Target, a DUF2867 domain-containing protein from an Actinomycetes bacterium (possibly a single domain of it): MRSLLAEVLPRFDASEVHDVWVPAPPEVVFAAVKEVTLREVRLLLPLMALRGLPRLLARRPGFRPARSAPVLDAFLDVGFVLLGERPGAEIAVGTVGRFWRLAGNEPAALRTREDFVTFAEPGYAKAAMAFVVRPEQGGSRVVTETRVVGTSPDATRAFLRYWRAIRLGSGAIRRSWLAAIRRRAVRTR

Starting design, a 65-residue minibinder: LSRKERLMPFVLSLYAFYYHFEYAIYVKDNRDRGGEEAAERAREEAVRDFFIVFRLLRRFFDRLR

Folding the sequences together gives this model.
């Protein structure tokens, strides 16, 4: 069976893979993938504080902190598209944007998996991210993979420059996310 | 390079990646509350605040040297 990422984004310019073993049944772990909240991803807490600091120093009204909703729901709310789900096993989301920009980098207005797959306007990057849960040695393995492809050579170059600048931070956040999934699954097993 | 000197690029990378995700949430929240005019103000504010945080982090790491 092909992975969801192989179906929707078989060719890519960059990828990032992380995994964690979880001592819990796959169905519990997959529920944790779907339910883990931004608040539970511990590395995000100091980042949220830093994001609010300019307002505090300038005595402006405070920024409301992270959503208590699941991380994946927050992605969908801001314009990521559900690319597919195999219940208990796999879920993938995707987006199109110009991620290397400081402004105007929010998701393009896409509604469906087909909108994502057929998107070909030059000057963008298409990103797809999946979580796969499988049985392993009395527990489960969670694998998360992200693939990115530029829609034109200049977009690929811009994205790869940005990627080199942020890949270590991206990796740290994704590992914190997997750790939050593990903690939640263990708590609810 | 010292561990402190390697830490600054890592922390900046971490914040830059987080900024991108949070930017989308912040802009959408403001658009939902006050339409496209509010969204545009949110974009401008986010960019300004990004540079403020970036400079604060650089100053912090300069002090550790």
């Amino acid at each position: 069976m092909r992975s969801l990422l192989a179906e929707v984004l078989p060719r890519f310019d960059a990828s990032e893979v992380h995994d964690v073993w979880v001592p819990a049944p796959p169905e519990v772990v997959f529920a944790a993938v779907k339910e883990v909240t931004l608040r539970e991803v511990r590395l995000l807490l100091p980042l949220m504080a830093l994001r609010g600091l300019p307002r505090l120093l300038a005595r402006r009204p405070g920024f409301r902190p992270a959503r208590s909703a699941p991380v994946l729901d927050a992605f969908l709310d801001v314009g990521f598209v559900l690319l597919g789900e195999r219940p208990g096993a796999e879920i993938a989301v995707g987006t199109v944007g110009r991620f290397w920009r400081l402004a105007g980098n929010e998701p393009a207005a896409l509604r469906t998996r087909e909108d994502f797959v057929t998107f070909a306007e030059p000057g963008y990057a298409k990103a797809a991210m999946a979580f796969v849960v499988r049985p392993e040695q009395g527990g489960s393995r969670v694998v998360t993979e992200t693939r990115v492809v530029g829609t034109s050579p200049d977009a690929t170059r811009a994205f790869l420059r940005y990627w080199r600048a942020i890949r270590l931070g991206s990796g740290a956040i994704r590992r914190s996310w997997l750790a939050a999934i593990r903690r939640r699954a263990v708590r609810t097993r | 390079l010292s561990r402190k000197e390697r830490l600054m690029p890592f922390v900046l990378s971490l914040y830059a990646f987080y900024y991108h995700f949070e930017y989308a949430i912040y802009v959408k929240d403001n658009r939902d509350r006050g339409g496209e005019e509010a969204a545009e103000r949110a974009r401008e504010e986010a960019v300004r605040d990004f540079f403020i945080v970036f400079r604060l982090l650089r100053r912090f790491f300069d002090r550790l040297r």

The site on the target is largely helical. It includes a hydrophobic surface around Leu43, Leu47 and Ile173, a positively charged stretch with Arg51, Arg55 and Arg60, and a loop running through Leu102 to Pro107. The binder meets it with two helices, the first making most of the contacts.

All structures and outcomes here are a model's predictions, and none has been verified by experiment. Each mutant carries edits to the binder and is compared with the parent sequence, the best design so far. Edits are carried forward only when the mutant ranks higher.

Could you tell me whether Phe21Val + Tyr26Glu tends to improve or spoil binding to the target?

Prediction: It seems to do neither, and the parent sequence stays. In the first helix, the smaller Val21 keeps target Phe75 but loses Leu38. Glu26 gives up tyrosine's contacts with target Arg55 and Phe63 for a salt bridge to Arg51, which may offset the losses.

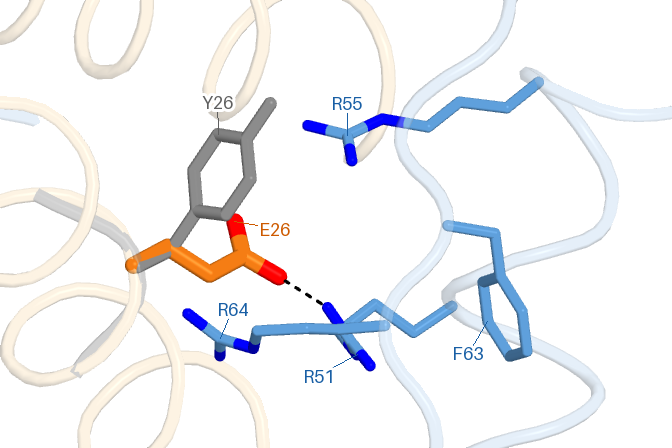
Tyr26Glu near target Arg51, Arg55 and Phe63, with the old side chain in gray, the new one in orange and target residues in blue. Throughout, dashed lines are the polar contacts of just the one model drawn; the text goes by what most predictions agree on, which may be fewer bonds.

Statement: Tyr19Met + Phe51Ala would impair recognition of the target. True?

Prediction: True, recognition would be greatly impaired. The two aromatic rings, one from each helix, lie against target Leu102, and Tyr19 also hydrogen-bonds to its backbone. Neither replacement keeps a steady contact, so the hold on this loop probably matters, though the edits cannot be judged separately.

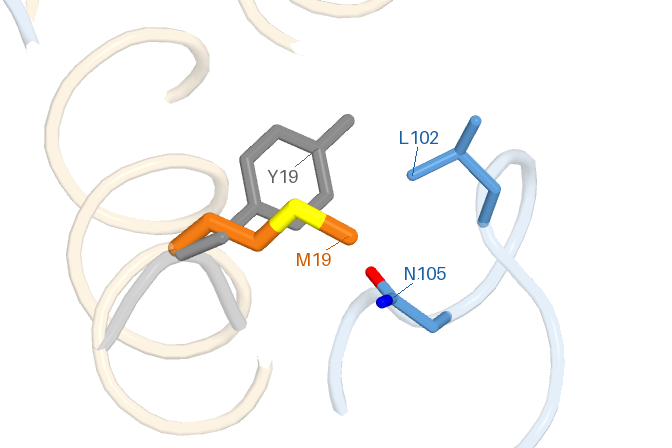
Tyr19Met beside target Leu102 and Asn105.

Is binding gained or reduced with Leu14Phe?

Prediction: Sharply reduced. Leu14, in the first helix, nestles among target Leu43, Leu47, Gly169 and Ile173. Phenylalanine picks up target Ala172 but loses Leu43 and Ile173, and the binder's neighboring Tyr15 loses contacts too. The ring is hydrophobic, but apparently the wrong shape for this pocket.

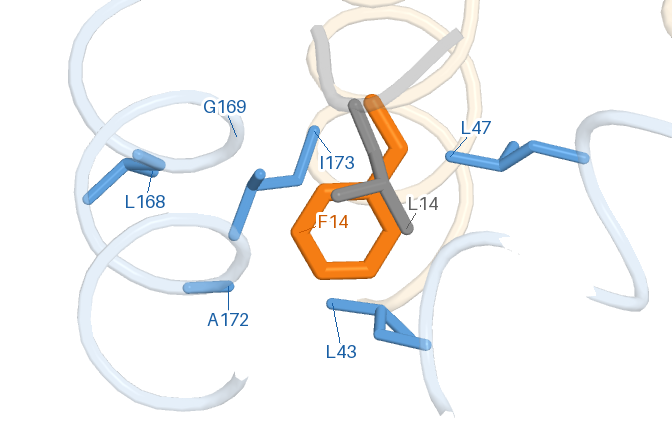
Leu14Phe among target Leu43, Leu47, Gly169 and Ile173.

Would you say Tyr15Leu + Lys28Tyr tends to improve or spoil binding?

Prediction: It tends to spoil it badly. In the parent sequence, Tyr15 covers target Leu47, Leu50 and Arg51, while Lys28, farther along the same helix, rests against target Asp77 and Val78. The model cannot place the mutant reliably, so there are no trustworthy new contacts to explain the drop.

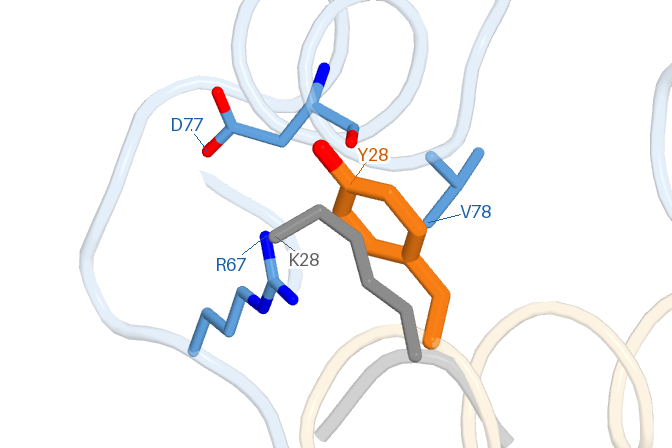
Lys28Tyr near target Asp77 and Val78, with the mutant laid onto the earlier design's pose.

Statement: Pro9Ile + Phe54Val would impair recognition. True?

Prediction: Not true; recognition would improve, and this mutant becomes the parent sequence. Neither position touches the target steadily before or after, so direct contacts do not explain the gain. Proline lacks a backbone hydrogen-bond donor, and replacing it might steady the first helix, but the second-helix edit could equally be responsible.

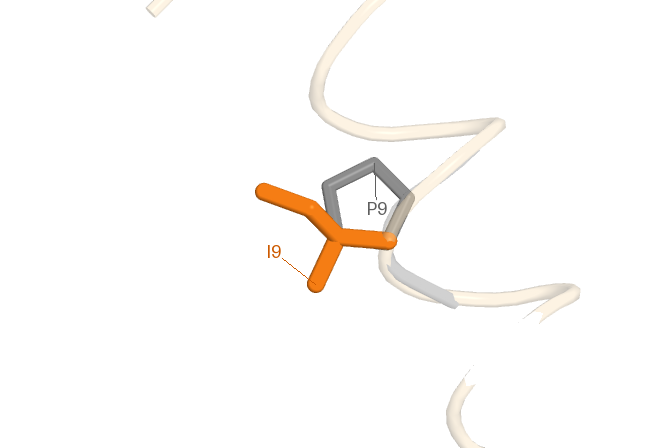
Pro9Ile, with no target residue close enough to be drawn.

Is binding gained or reduced with Leu14Tyr + Phe50Leu?

Prediction: Greatly reduced. Tyr14 adds a hydrogen bond to the backbone of target Leu43 but loses Gly169, and several binder contacts with target Arg51 disappear. In the second helix, the new Leu50 only grazes target Leu102, where phenylalanine sat against it. Either edit may contribute, although this is the second ring at position 14 to fare poorly.

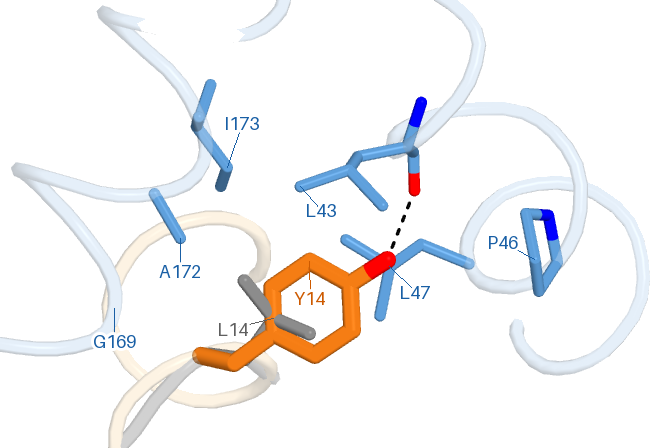
Leu14Tyr among target Leu43, Leu47, Gly169 and Ile173.

Please tell me whether Leu14Met + Tyr18Val tends to improve or spoil binding.

Prediction: It tends to spoil it. Flexible Met14 retains all of leucine's partners and adds target Ala172. One helical turn away, Tyr18 spans target Leu44, Leu47, Met48 and Arg51, whereas valine reaches only Leu47. That lost coverage is a plausible cause, though the binder's Ser13 also loses two hydrogen bonds.

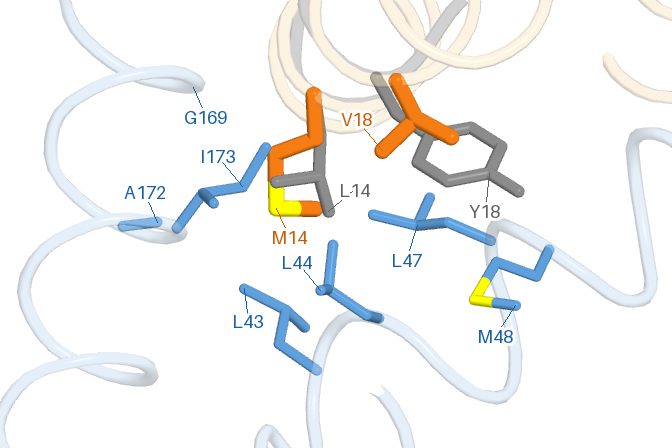
Leu14Met + Tyr18Val near target Leu43, Leu44, Leu47, Met48 and Ile173.

Statement: Ser13Ala + Tyr15Phe would impair recognition. True?

Prediction: Not true; recognition stays about steady, and the parent sequence is kept. Ser13 hydrogen-bonds to the backbone of target Ala165, Ile166 and Gly169, while alanine simply touches Ile166. Phe15 preserves tyrosine's contacts with target Leu47, Leu50 and Arg51. Both hydroxyl groups appear dispensable, at least in this combination.

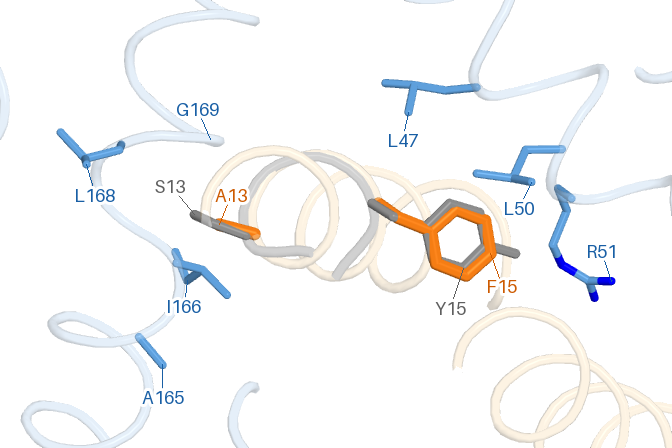
Ser13Ala + Tyr15Phe near target Leu47, Leu50, Arg51, Ile166 and Gly169.

Is binding gained or reduced with Tyr18Leu + Glu22Asp?

Prediction: Reduced. Leu18 keeps target Leu44 and Leu47 and finds Ile173, but loses Met48 and Arg51. On the next turn, Asp22 keeps the salt bridge to target Arg51 and adds one to Arg55. The extra charge pairing may fail to make up for the missing ring.

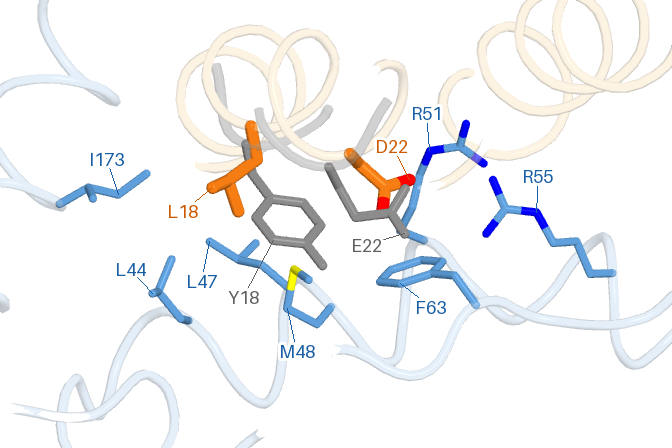
Tyr18Leu + Glu22Asp near target Leu44, Leu47, Met48, Arg51 and Arg55.

Could you say whether Tyr18Arg + Ile52Leu tends to improve or spoil binding?

Prediction: It tends to spoil it severely. Arg18 hydrogen-bonds to the backbone of target Leu47, but loses Leu44 and brings a positive charge close to target Arg51. In the second helix, Leu52 touches target Pro54 just as isoleucine does. Suspicion therefore falls on arginine, an awkward fit between hydrophobic side chains and a like charge.

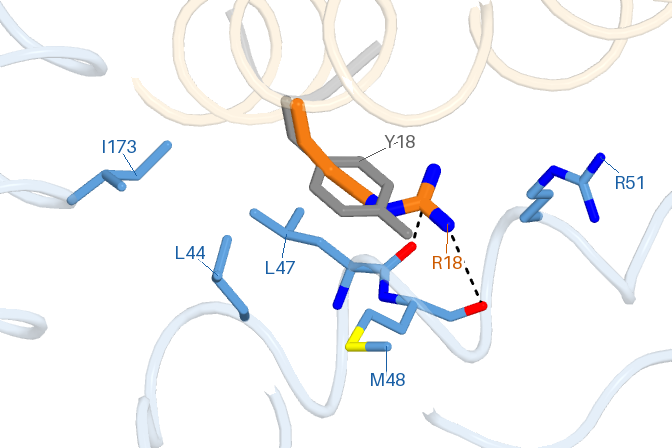
Tyr18Arg among target Leu44, Leu47, Met48 and Arg51.

Statement: Glu45Lys + Phe50Asp would impair recognition. True?

Prediction: True, and heavily so. In the parent's second helix, Glu45 forms a salt bridge with target Arg55, and Phe50 leans on target Leu102. No dependable arrangement emerges for the mutant. Lysine facing arginine and aspartate facing leucine are both chemically unfavorable, but these remain possible explanations only.

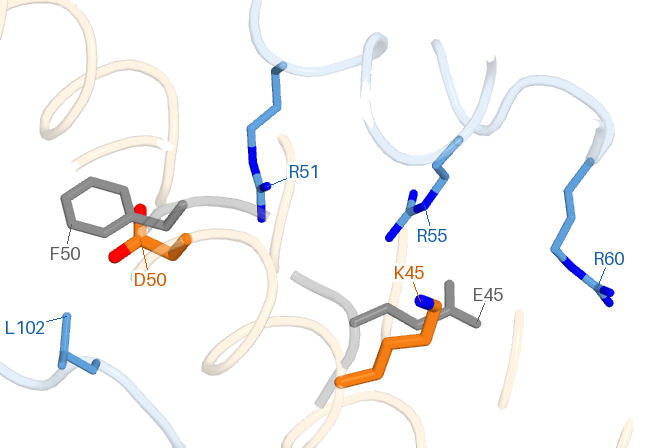
Glu45Lys + Phe50Asp with target Arg55, Arg60 and Leu102.

Is binding gained or reduced with Ala24Leu?

Prediction: Gained, and the edit joins the parent sequence. Ala24, in the first helix, touches only target Val78. Leucine keeps that contact and extends to Glu106 and Pro107 in the target's loop. The larger hydrophobic side chain probably fills space that alanine leaves open, and as the sole edit it earns the credit.

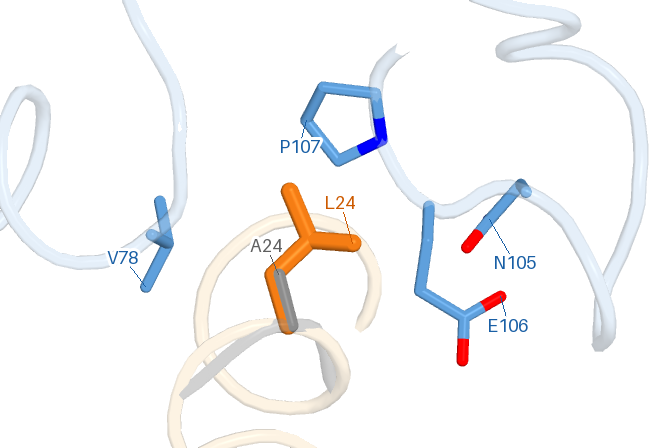
Ala24Leu beside target Val78, Glu106 and Pro107.

Would you say Glu22Ala + Arg58Leu tends to improve or spoil binding?

Prediction: It tends to improve it, so both edits are carried forward. Ala22 still touches target Arg51 but gives up the salt bridge. Position 58, in the second helix, has no lasting target contact either way, although binder Leu56 now reaches target Leu57. The contacts offer no clear explanation, but the salt bridge appears expendable.

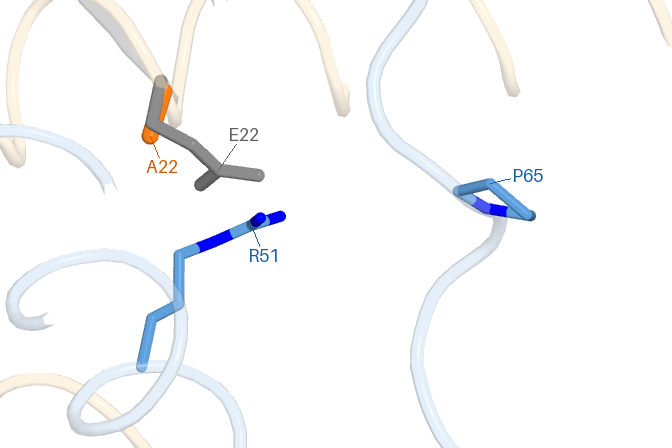
Glu22Ala near target Arg51 and Pro65.

Statement: Tyr15Gln + Tyr23Thr would impair recognition. True?

Prediction: True, recognition would be impaired. Gln15 keeps target Leu50 and exchanges Arg51 for Leu47. Tyr23, in the first helix, lies along target Ala103, Asn105 and Glu106, hydrogen-bonding to Glu106 and the Gly104 backbone. Threonine leaves that loop and hydrogen-bonds to target Arg51 instead, probably a poor trade, though either lost ring could matter.

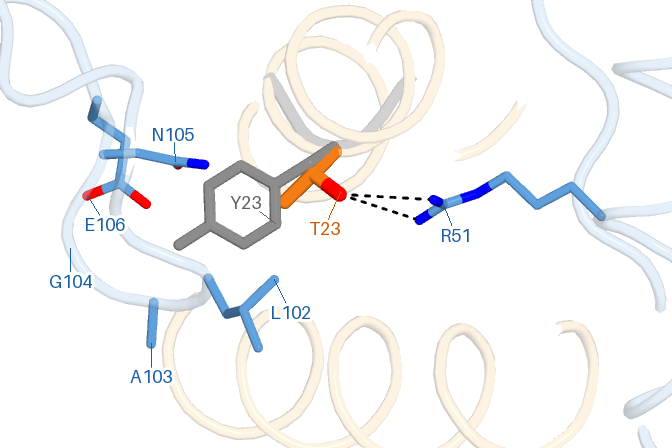
Tyr23Thr with target Arg51 and the loop from Leu102 to Glu106.

Is binding gained or reduced with Ser13Ile + His20Tyr?

Prediction: Reduced. Ile13 replaces serine's hydrogen bonds with a contact to target Ile166. Tyr20, facing the target's loop, keeps Phe99 and Asn105 but loses histidine's hydrogen bond to Asn105. Since alanine seemed tolerated at position 13, isoleucine's bulk or the change at 20 is a likelier cause than the missing serine hydroxyl.

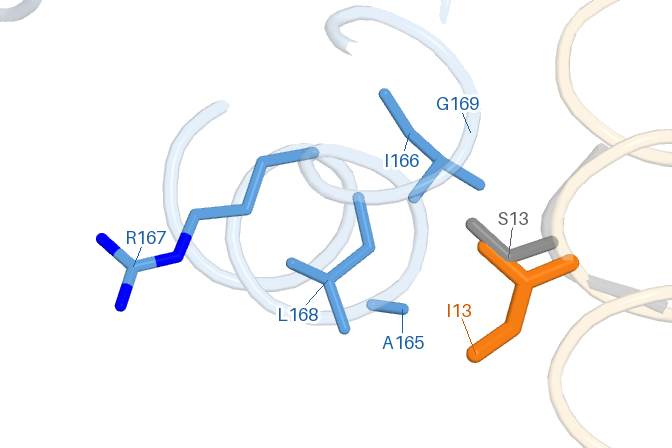
Ser13Ile beside target Ala165, Ile166 and Gly169.

Please tell me whether Tyr15Gln + Tyr23Glu tends to improve or spoil binding.

Prediction: It tends to spoil it considerably. Gln15 retains target Leu50 and Arg51, while Glu23 loses tyrosine's loop contacts and puts a negative charge near target Glu106. The earlier mutant with the same Gln15 and a neutral Thr23 suffers less, which points to charge repulsion as an added cost.

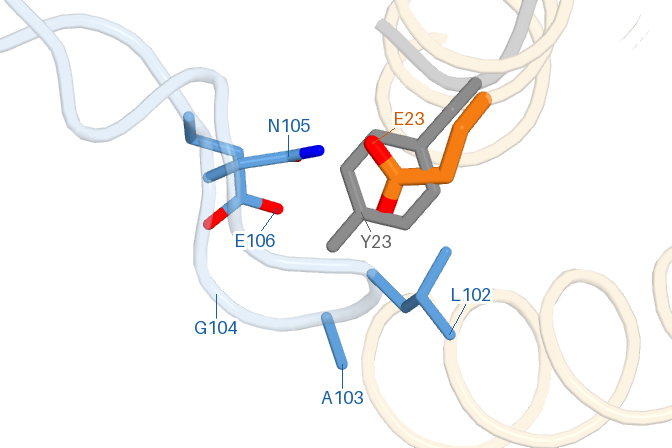
Tyr23Glu beside target Ala103, Gly104, Asn105 and Glu106.

Statement: Tyr18Phe + Arg33Asn would impair recognition. True?

Prediction: Not true; recognition is essentially unchanged, and the parent sequence stays. Phe18 preserves the contacts with target Leu44, Leu47, Met48 and Arg51, suggesting that the ring matters more than the hydroxyl. Asn33, late in the first helix, removes a positive charge near target Arg64 without evident benefit.

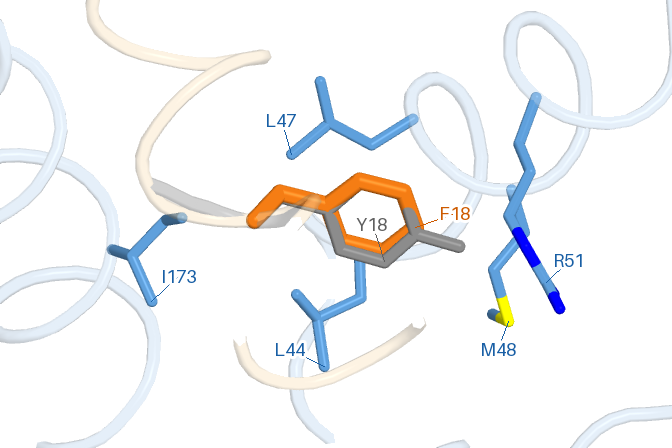
Tyr18Phe among target Leu44, Leu47, Met48 and Arg51.

Is binding gained or reduced with Ala22Phe + Glu45Asn?

Prediction: Reduced. Phe22 keeps target Arg51 and adds Phe63. Neutral Asn45, however, loses glutamate's salt bridges to target Arg55 and Arg60 and only brushes Arg55. The lost charge pairing may outweigh the new contact, though the bulk of Phe22 could also contribute.

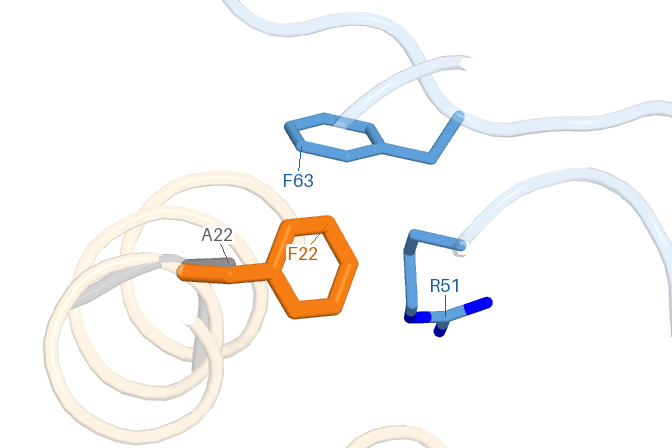
Ala22Phe beside target Arg51 and Phe63.

The best design overall combines Pro9Ile + Glu22Ala + Ala24Leu + Phe54Val + Arg58Leu. It is predicted to bind far better than the starting design, and its interface is modelled with confidence.

Final sequence: LSRKERLMIFVLSLYAFYYHFAYLIYVKDNRDRGGEEAAERAREEAVRDFFIVVRLLLRFFDRLR

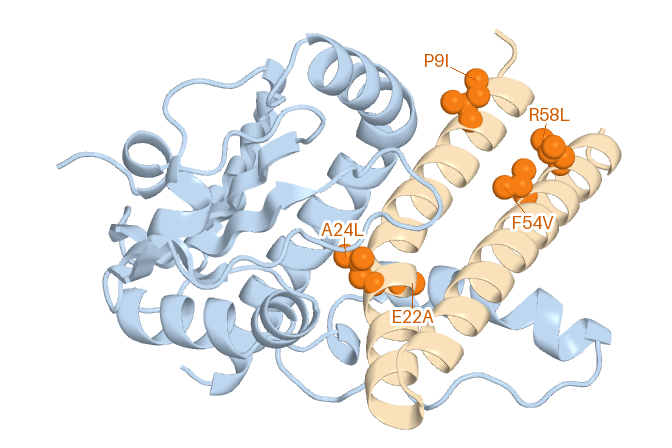
The whole final complex, with the target in pale blue, the binder in pale orange and side chains that differ from the start as orange spheres.

For this target, the predictions favor a first helix rich in well-fitted hydrophobic side chains. The clearest evidence supports leucine at binder position 14, between target Leu43, Leu47 and Ile173, and leucine at 24, reaching target Val78 and Pro107. Paired edits suggest keeping tyrosine or phenylalanine at 15 and 18, over the target helix bearing Leu47 and Arg51, and a small residue at 13.

The target's loop appears to suit binder Tyr19, His20 and Tyr23, with Phe50 and Phe51 closing around target Leu102 from the second helix. Glutamate at binder position 45 complements target Arg55 and Arg60, whereas alanine suffices at 22.

The predictions discourage aromatic rings at binder position 14, nonaromatic replacements at 15, 18 and 23, and the loss of rings around target Leu102. They also disfavor like charges facing each other, whether positive at binder positions 18 and 45 or negative at 23.